A nanobody against the bacterial protein ApaG

The target was ApaG, a bacterial protein, with this sequence: MSNDFNVGVSNTVQISVATRYIEEQSLPEQHKYVYSYTVSIFNQGIEDVQLLSRYWHITDANDKVQEVQGVGVVGEQPTIAPGEDYTYTSGTVMATPTGLMKGYYTMKSASGLQFDAEIPVFALVQPHALH

The binder was a nanobody of 125 residues, which began as: QVQLQESGGGLVQAGGSLRLSCAASGGISSIKAMGWFRQAPGKEREFVAASNSVIGATYYADSVRGRFTISRDNAKNTVYLEMNSLKPEDTAVYYCAATTGNNLDVSDEDDYNFWGQGTQVTVSS

Nothing here was measured, and every structure and effect on binding is a prediction. Residues are numbered sequentially along each chain, not by an antibody scheme.

The site on ApaG included strand residues V34, R54, V68 and T89 to V93, the loop from V73 to Q77, and the helical residue Q25. The nanobody's CDR3 loop lay against the strands, CDR2 reached Q25, V34, V74, T89 and S90, and the framework met G75 and E76. Each round made substitutions in the best binder so far, the incumbent, and was judged against it.

Round 1 changed Y to A at position 59 in CDR2 and N to A at position 102 in CDR3. Y59 had rested on target V74 and hydrogen-bonded to the T89 backbone, while N102 had lain against V93 and used its own backbone to bond with T92 and V93. Under these substitutions, predicted affinity fell sharply, and no reliable binding pose emerged. Alanine keeps a backbone but offers little packing surface, so either change could have been responsible.

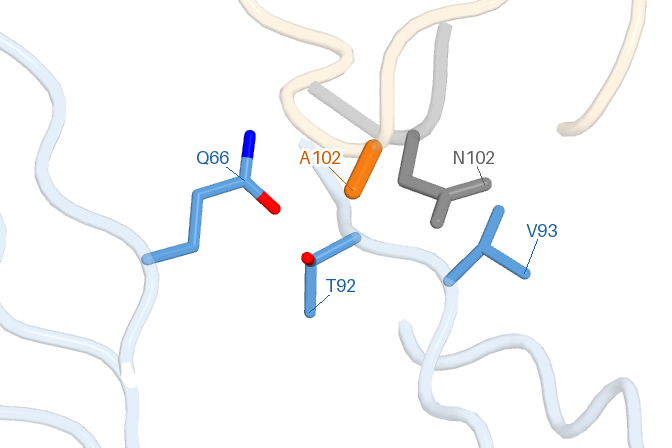
N to A at position 102 near target Q66, T92 and V93, with the old side chain gray, the new one orange and target residues blue. These views use one predicted model apiece and draw its polar contacts as dashes; the description keeps to bonds found in a majority of the models.

Round 2 changed Y to L at position 59 alone, replacing the ring that met target V74 and T89. This likely made the nanobody a much looser binder, and it could not be placed with confidence. Leucine is hydrophobic but lacks tyrosine's flat shape and polar group, suggesting that hydrophobicity alone was insufficient here.

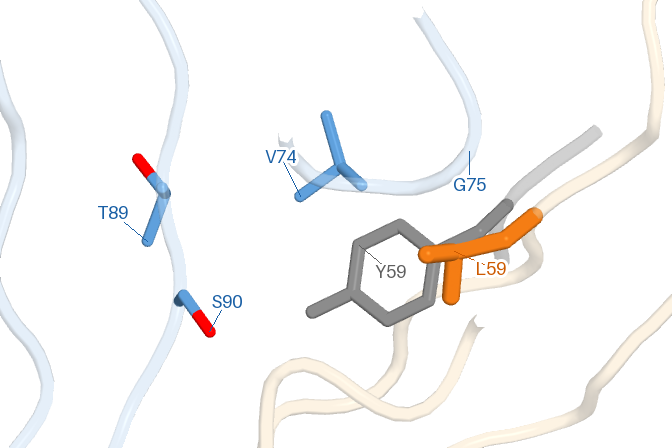
Y to L at position 59, with target V74, G75, T89 and S90.

Round 3 changed N to L at position 103, a CDR3 residue that had leaned on target V68. Predicted binding deteriorated greatly, leaving no dependable pose. Leucine might seem a natural partner for valine, but the asparagine's polar amide may have done something that this contact did not reveal.

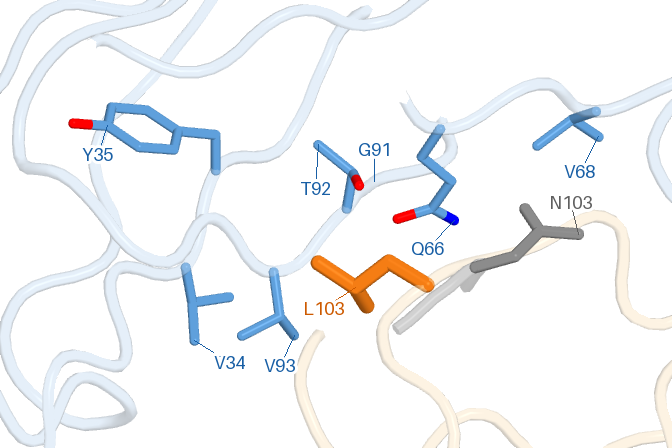
N to L at position 103, overlaid on the earlier pose, with target residues including Q66, V68 and V93.

Round 4 changed V to L at position 54 and A to N at position 57, both in CDR2. The valine had touched target Q25 and V34, and the alanine had no steady partner. With this pair, computed affinity rose, and the variant became the incumbent. L54 kept both contacts, N57 hydrogen-bonded to the T89 backbone, and binder D105 gained packing against V74. A repulsive approach between the binder's K32 and the target's K32 also disappeared. Leucine's longer reach or the new bond may have helped, but their effects could not be separated.

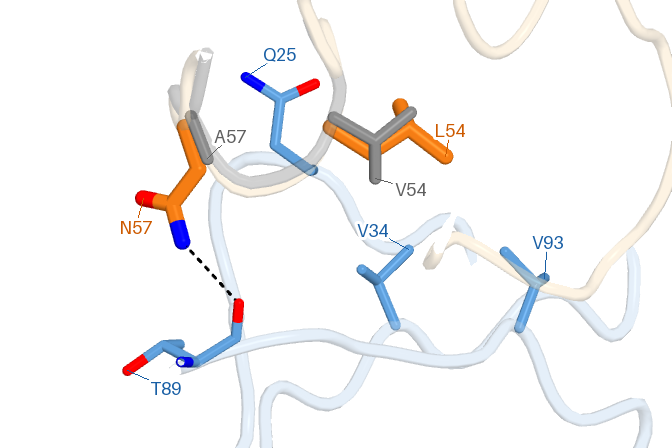
V to L at position 54 and A to N at position 57, with target Q25, V34, T89 and V93.

Round 5 changed I to Y at position 55 and D to Q at position 105. In CDR2, I55 had sat against target S36 and S90. In CDR3, D105 had formed a salt bridge with target R54, packed against R54 and V74, and hydrogen-bonded with V74 and S90. The result was likely a far weaker binder, with no trustworthy pose. Neutral glutamine cannot form a salt bridge, and tyrosine may have been too bulky, so there were two plausible causes.

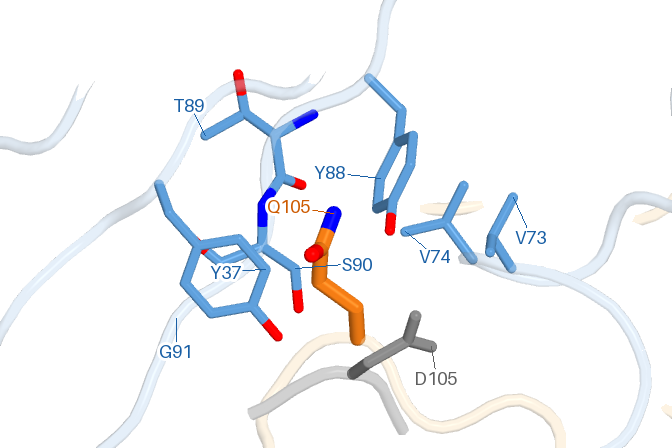
D to Q at position 105, overlaid on the earlier pose, with target residues including Y37, V74 and S90.

Round 6 changed N to V at position 103, beside target V68. The takeaway was a large loss of predicted binding, again without a credible pose. Valine is close to asparagine in size, so excess bulk seemed a less likely explanation than the missing amide.

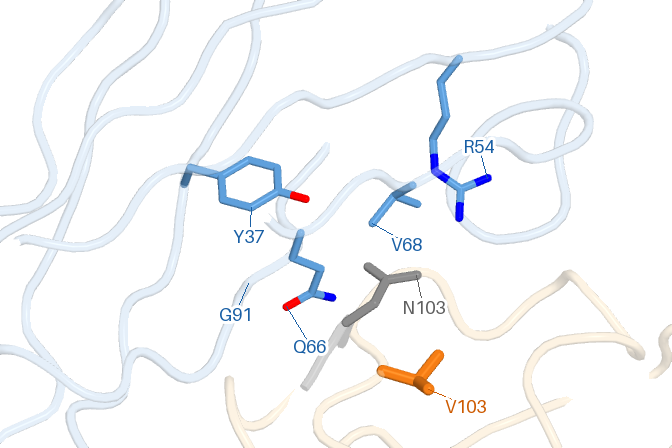
N to V at position 103, overlaid on the earlier pose, with target Y37, R54, Q66, V68 and G91.

Round 7 changed I to V at position 55 and N to G at position 103, shortening the side chain on target S36 and S90 and removing the one on V68. Under these substitutions, modelled affinity dropped steeply and the pose became uncertain. Earlier rounds cast suspicion on position 103, although valine's contribution remained unknown.

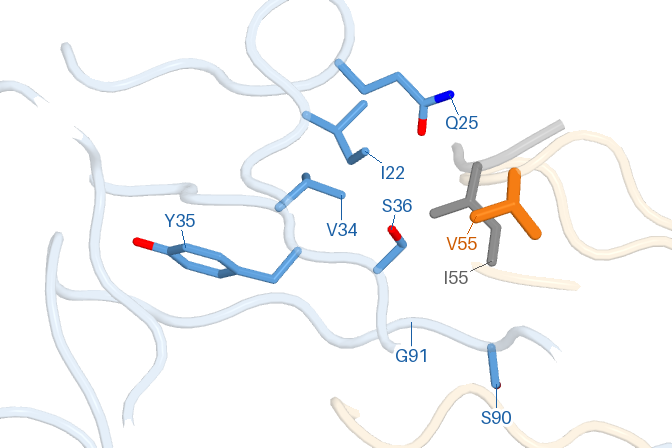
I to V at position 55, with target residues including V34, S36 and S90.

Round 8 changed L to F at position 54 and N to G at position 103. The old residues had touched target Q25 and V34, and V68, respectively. This likely loosened binding greatly, and no convincing complex emerged. Losing the asparagine may have been enough, so little could be learned about phenylalanine.

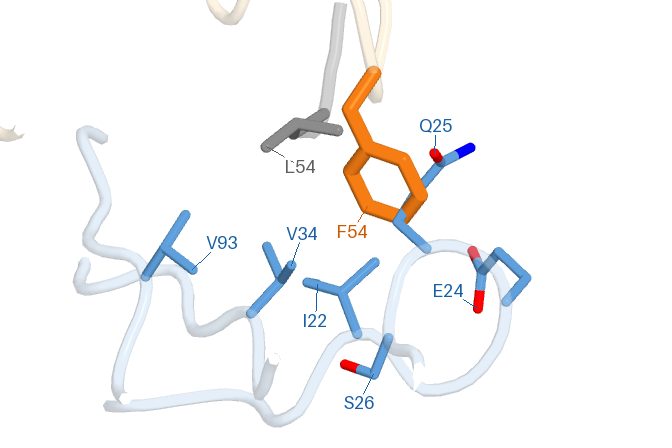
L to F at position 54, overlaid on the earlier pose, with target residues including Q25, V34 and V93.

Round 9 changed S to D at position 53 and L to F at position 54. The serine had only grazed target Q25, while the leucine had rested on Q25 and V34. Predicted binding deteriorated badly. D53 still just brushed Q25, and F54 lay against V34 and V93 with its backbone hydrogen-bonded to Q25. Binder D105 gained contact with V73, but I55 lost S36 and Y59 lost its bond to T89. The larger ring may have displaced CDR2, though the added negative charge could also have been costly.

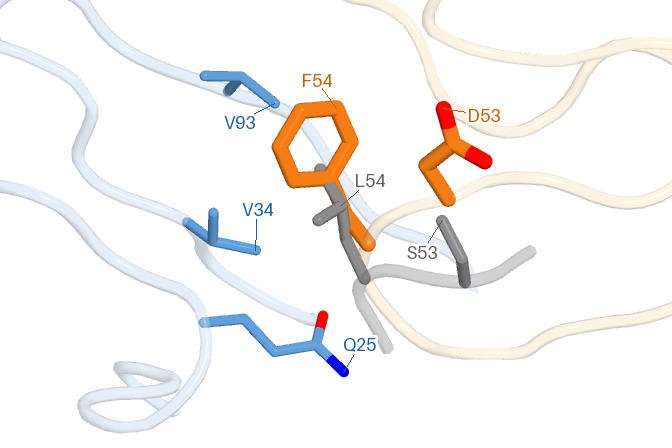
S to D at position 53 and L to F at position 54, with target Q25, V34 and V93.

Round 10 changed S to W at position 53 and N to G at position 57, replacing the light touch on target Q25 and the bond to the T89 backbone. With these substitutions, predicted affinity moved upward, and both were carried forward. Neither new residue held a steady target contact, although framework D62 gained packing against E76. The contacts did not readily explain the gain, and an effect on CDR2's shape was one possibility. The N57 bond was evidently dispensable in this combination.

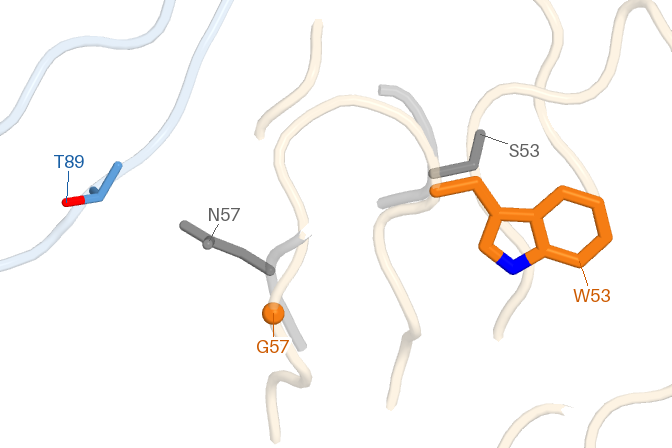
S to W at position 53 and N to G at position 57, with target T89.

Round 11 changed K to Y at position 32 in CDR1 and L to I at position 104 in CDR3. The lysine had touched target V93. The leucine had lain along G91, T92 and V93, with a hydrogen bond between its backbone and that of G91. The pair likely made a much looser binder. Y32 still touched V93, but I104 lost all of leucine's contacts and bonded through its backbone to S90 instead. Binder D105 lost its own bond to S90, and I55 gained contact with G91. Isoleucine branches next to the backbone and may have shifted CDR3 along the strand, though tyrosine could have contributed.

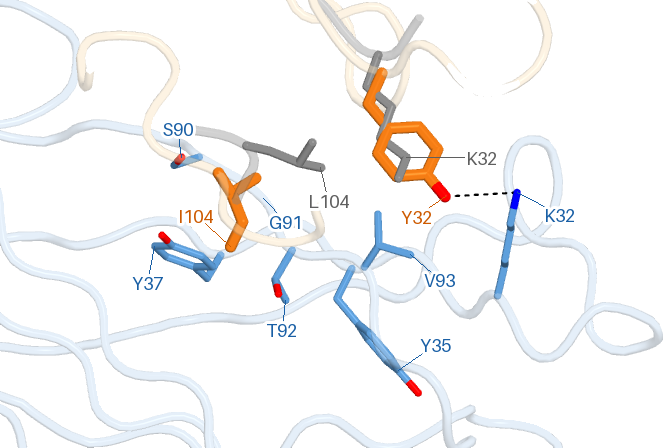
K to Y at position 32 and L to I at position 104, with target residues including S90, G91, T92 and V93.

Round 12 changed N to A at position 103, trimming the side chain on target V68. Computed binding suffered heavily, with no reliable pose. Small and large nonpolar replacements had now fared alike, suggesting that the amide helped hold CDR3 in shape.

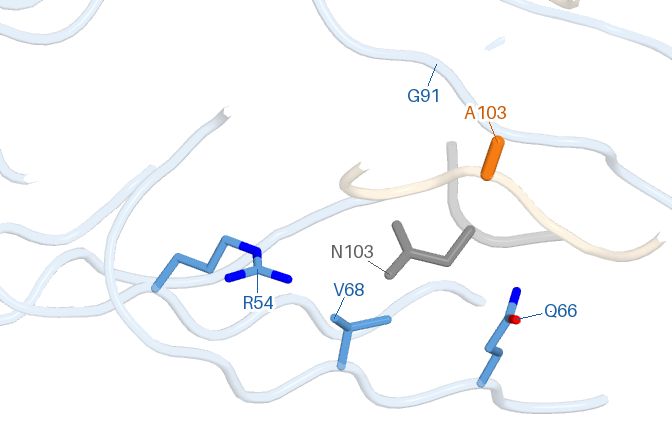
N to A at position 103, with target R54, Q66, V68 and G91.

Round 13 changed Y to H at position 59, where tyrosine had met target V74 and the T89 backbone. Under this substitution, predicted affinity increased, and the variant became the incumbent. H59 kept the V74 contact without the T89 bond, and binder I55 lost contact with S36. Set beside leucine's result, this suggested that a flat, somewhat polar ring mattered more than that bond. The contacts did not show why histidine outperformed tyrosine.

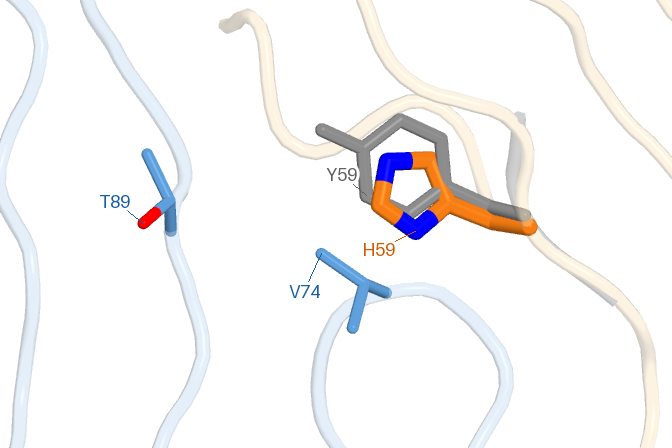
Y to H at position 59, with target V74 and T89.

Round 14 changed N to A at position 103 and V to I at position 106, both in CDR3. N103 had rested on target V68, and V106 had no steady partner. This likely weakened binding greatly, and the pose was unresolved. Given round 12, the alanine was the stronger suspect.

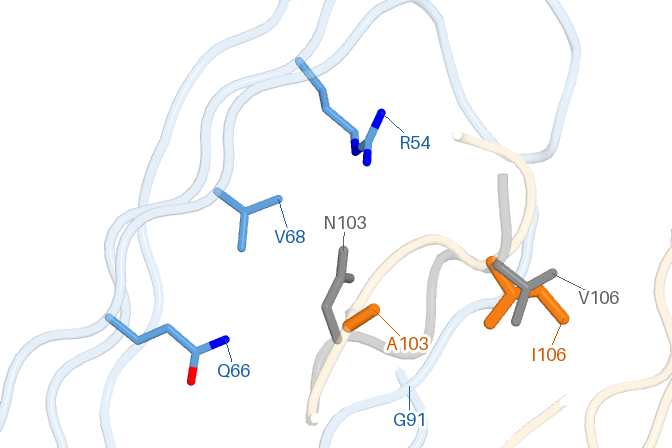
N to A at position 103 and V to I at position 106, with target R54, Q66, V68 and G91.

Round 15 changed only N to A at position 103, beside target V68, now in the binder carrying H59. The takeaway was another large predicted loss, with no dependable pose. Alanine was thus sufficient to account for the previous round's result.

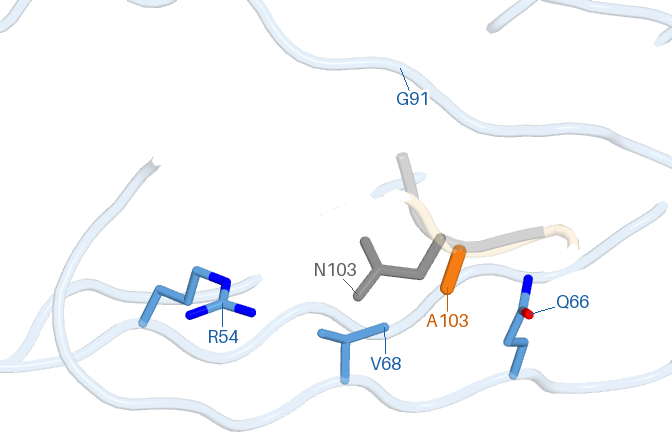
N to A at position 103, with target R54, Q66, V68 and G91.

Round 16 changed only V to I at position 106, which had no steady target contact. Under this substitution, modelled affinity declined, though less severely. Isoleucine found no partner either, so the contacts offered no explanation. Its extra carbon may have crowded the binder's own loop.

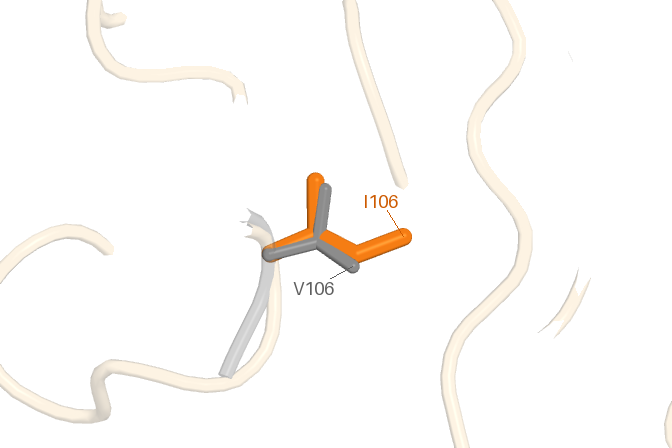
V to I at position 106, with no target residue close enough to draw.

Round 17 changed Y to F at position 112, a CDR3 residue without lasting target contact. This likely made a looser binder. F112 also stayed clear of the target, but binder D105 traded its V74 contacts for hydrogen bonds to Y37 and S90, and D108 gained one to the V71 backbone. The lost hydroxyl may have helped position CDR3, and the new bonds apparently did not compensate.

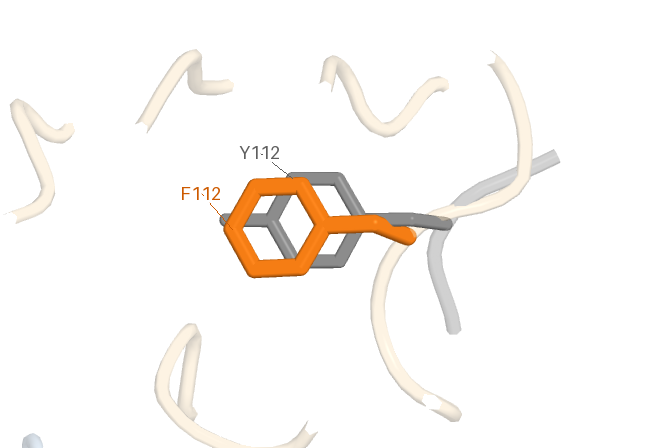
Y to F at position 112, with no target residue close enough to draw.

The best design overall came from round 13 and differed from the start by W53, L54, G57 and H59, all in CDR2. It was predicted to bind far better than the starting nanobody, with a confidently modelled interface. Its sequence was: QVQLQESGGGLVQAGGSLRLSCAASGGISSIKAMGWFRQAPGKEREFVAASNWLIGGTHYADSVRGRFTISRDNAKNTVYLEMNSLKPEDTAVYYCAATTGNNLDVSDEDDYNFWGQGTQVTVSS

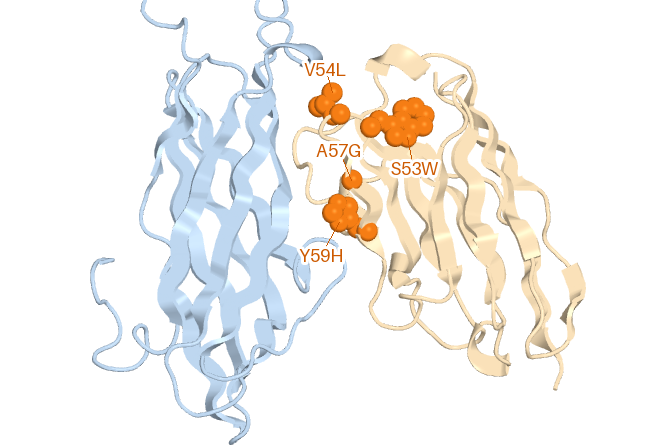
The final complex, with the target pale blue, the binder pale orange and side chains that differ from the start as orange spheres.

The predictions favored keeping CDR3 intact. Binder N102 and L104 paired their backbones with the target strand from G91 to V93, N103 rested on V68, and acidic D105 and D108 formed salt bridges with target R54. Around that core, the favored binder had aliphatic L54 on target Q25 and V34, I55 on S90, and a flat, polar ring at position 59, preferably histidine, on V74. Binder K32 touched V93, while framework F47 met G75 and R65 paired with E76.

The predictions argued most clearly against replacing N103 with a nonpolar residue or putting leucine at position 59. They also disfavored isoleucine at 106 and phenylalanine at 112, although neither touched the target steadily. Phenylalanine at 54, tyrosine at 32, tyrosine or valine at 55, alanine at 102, isoleucine at 104 and glutamine at 105 appeared only in poorly faring pairs, and so warranted caution without being individually ruled out.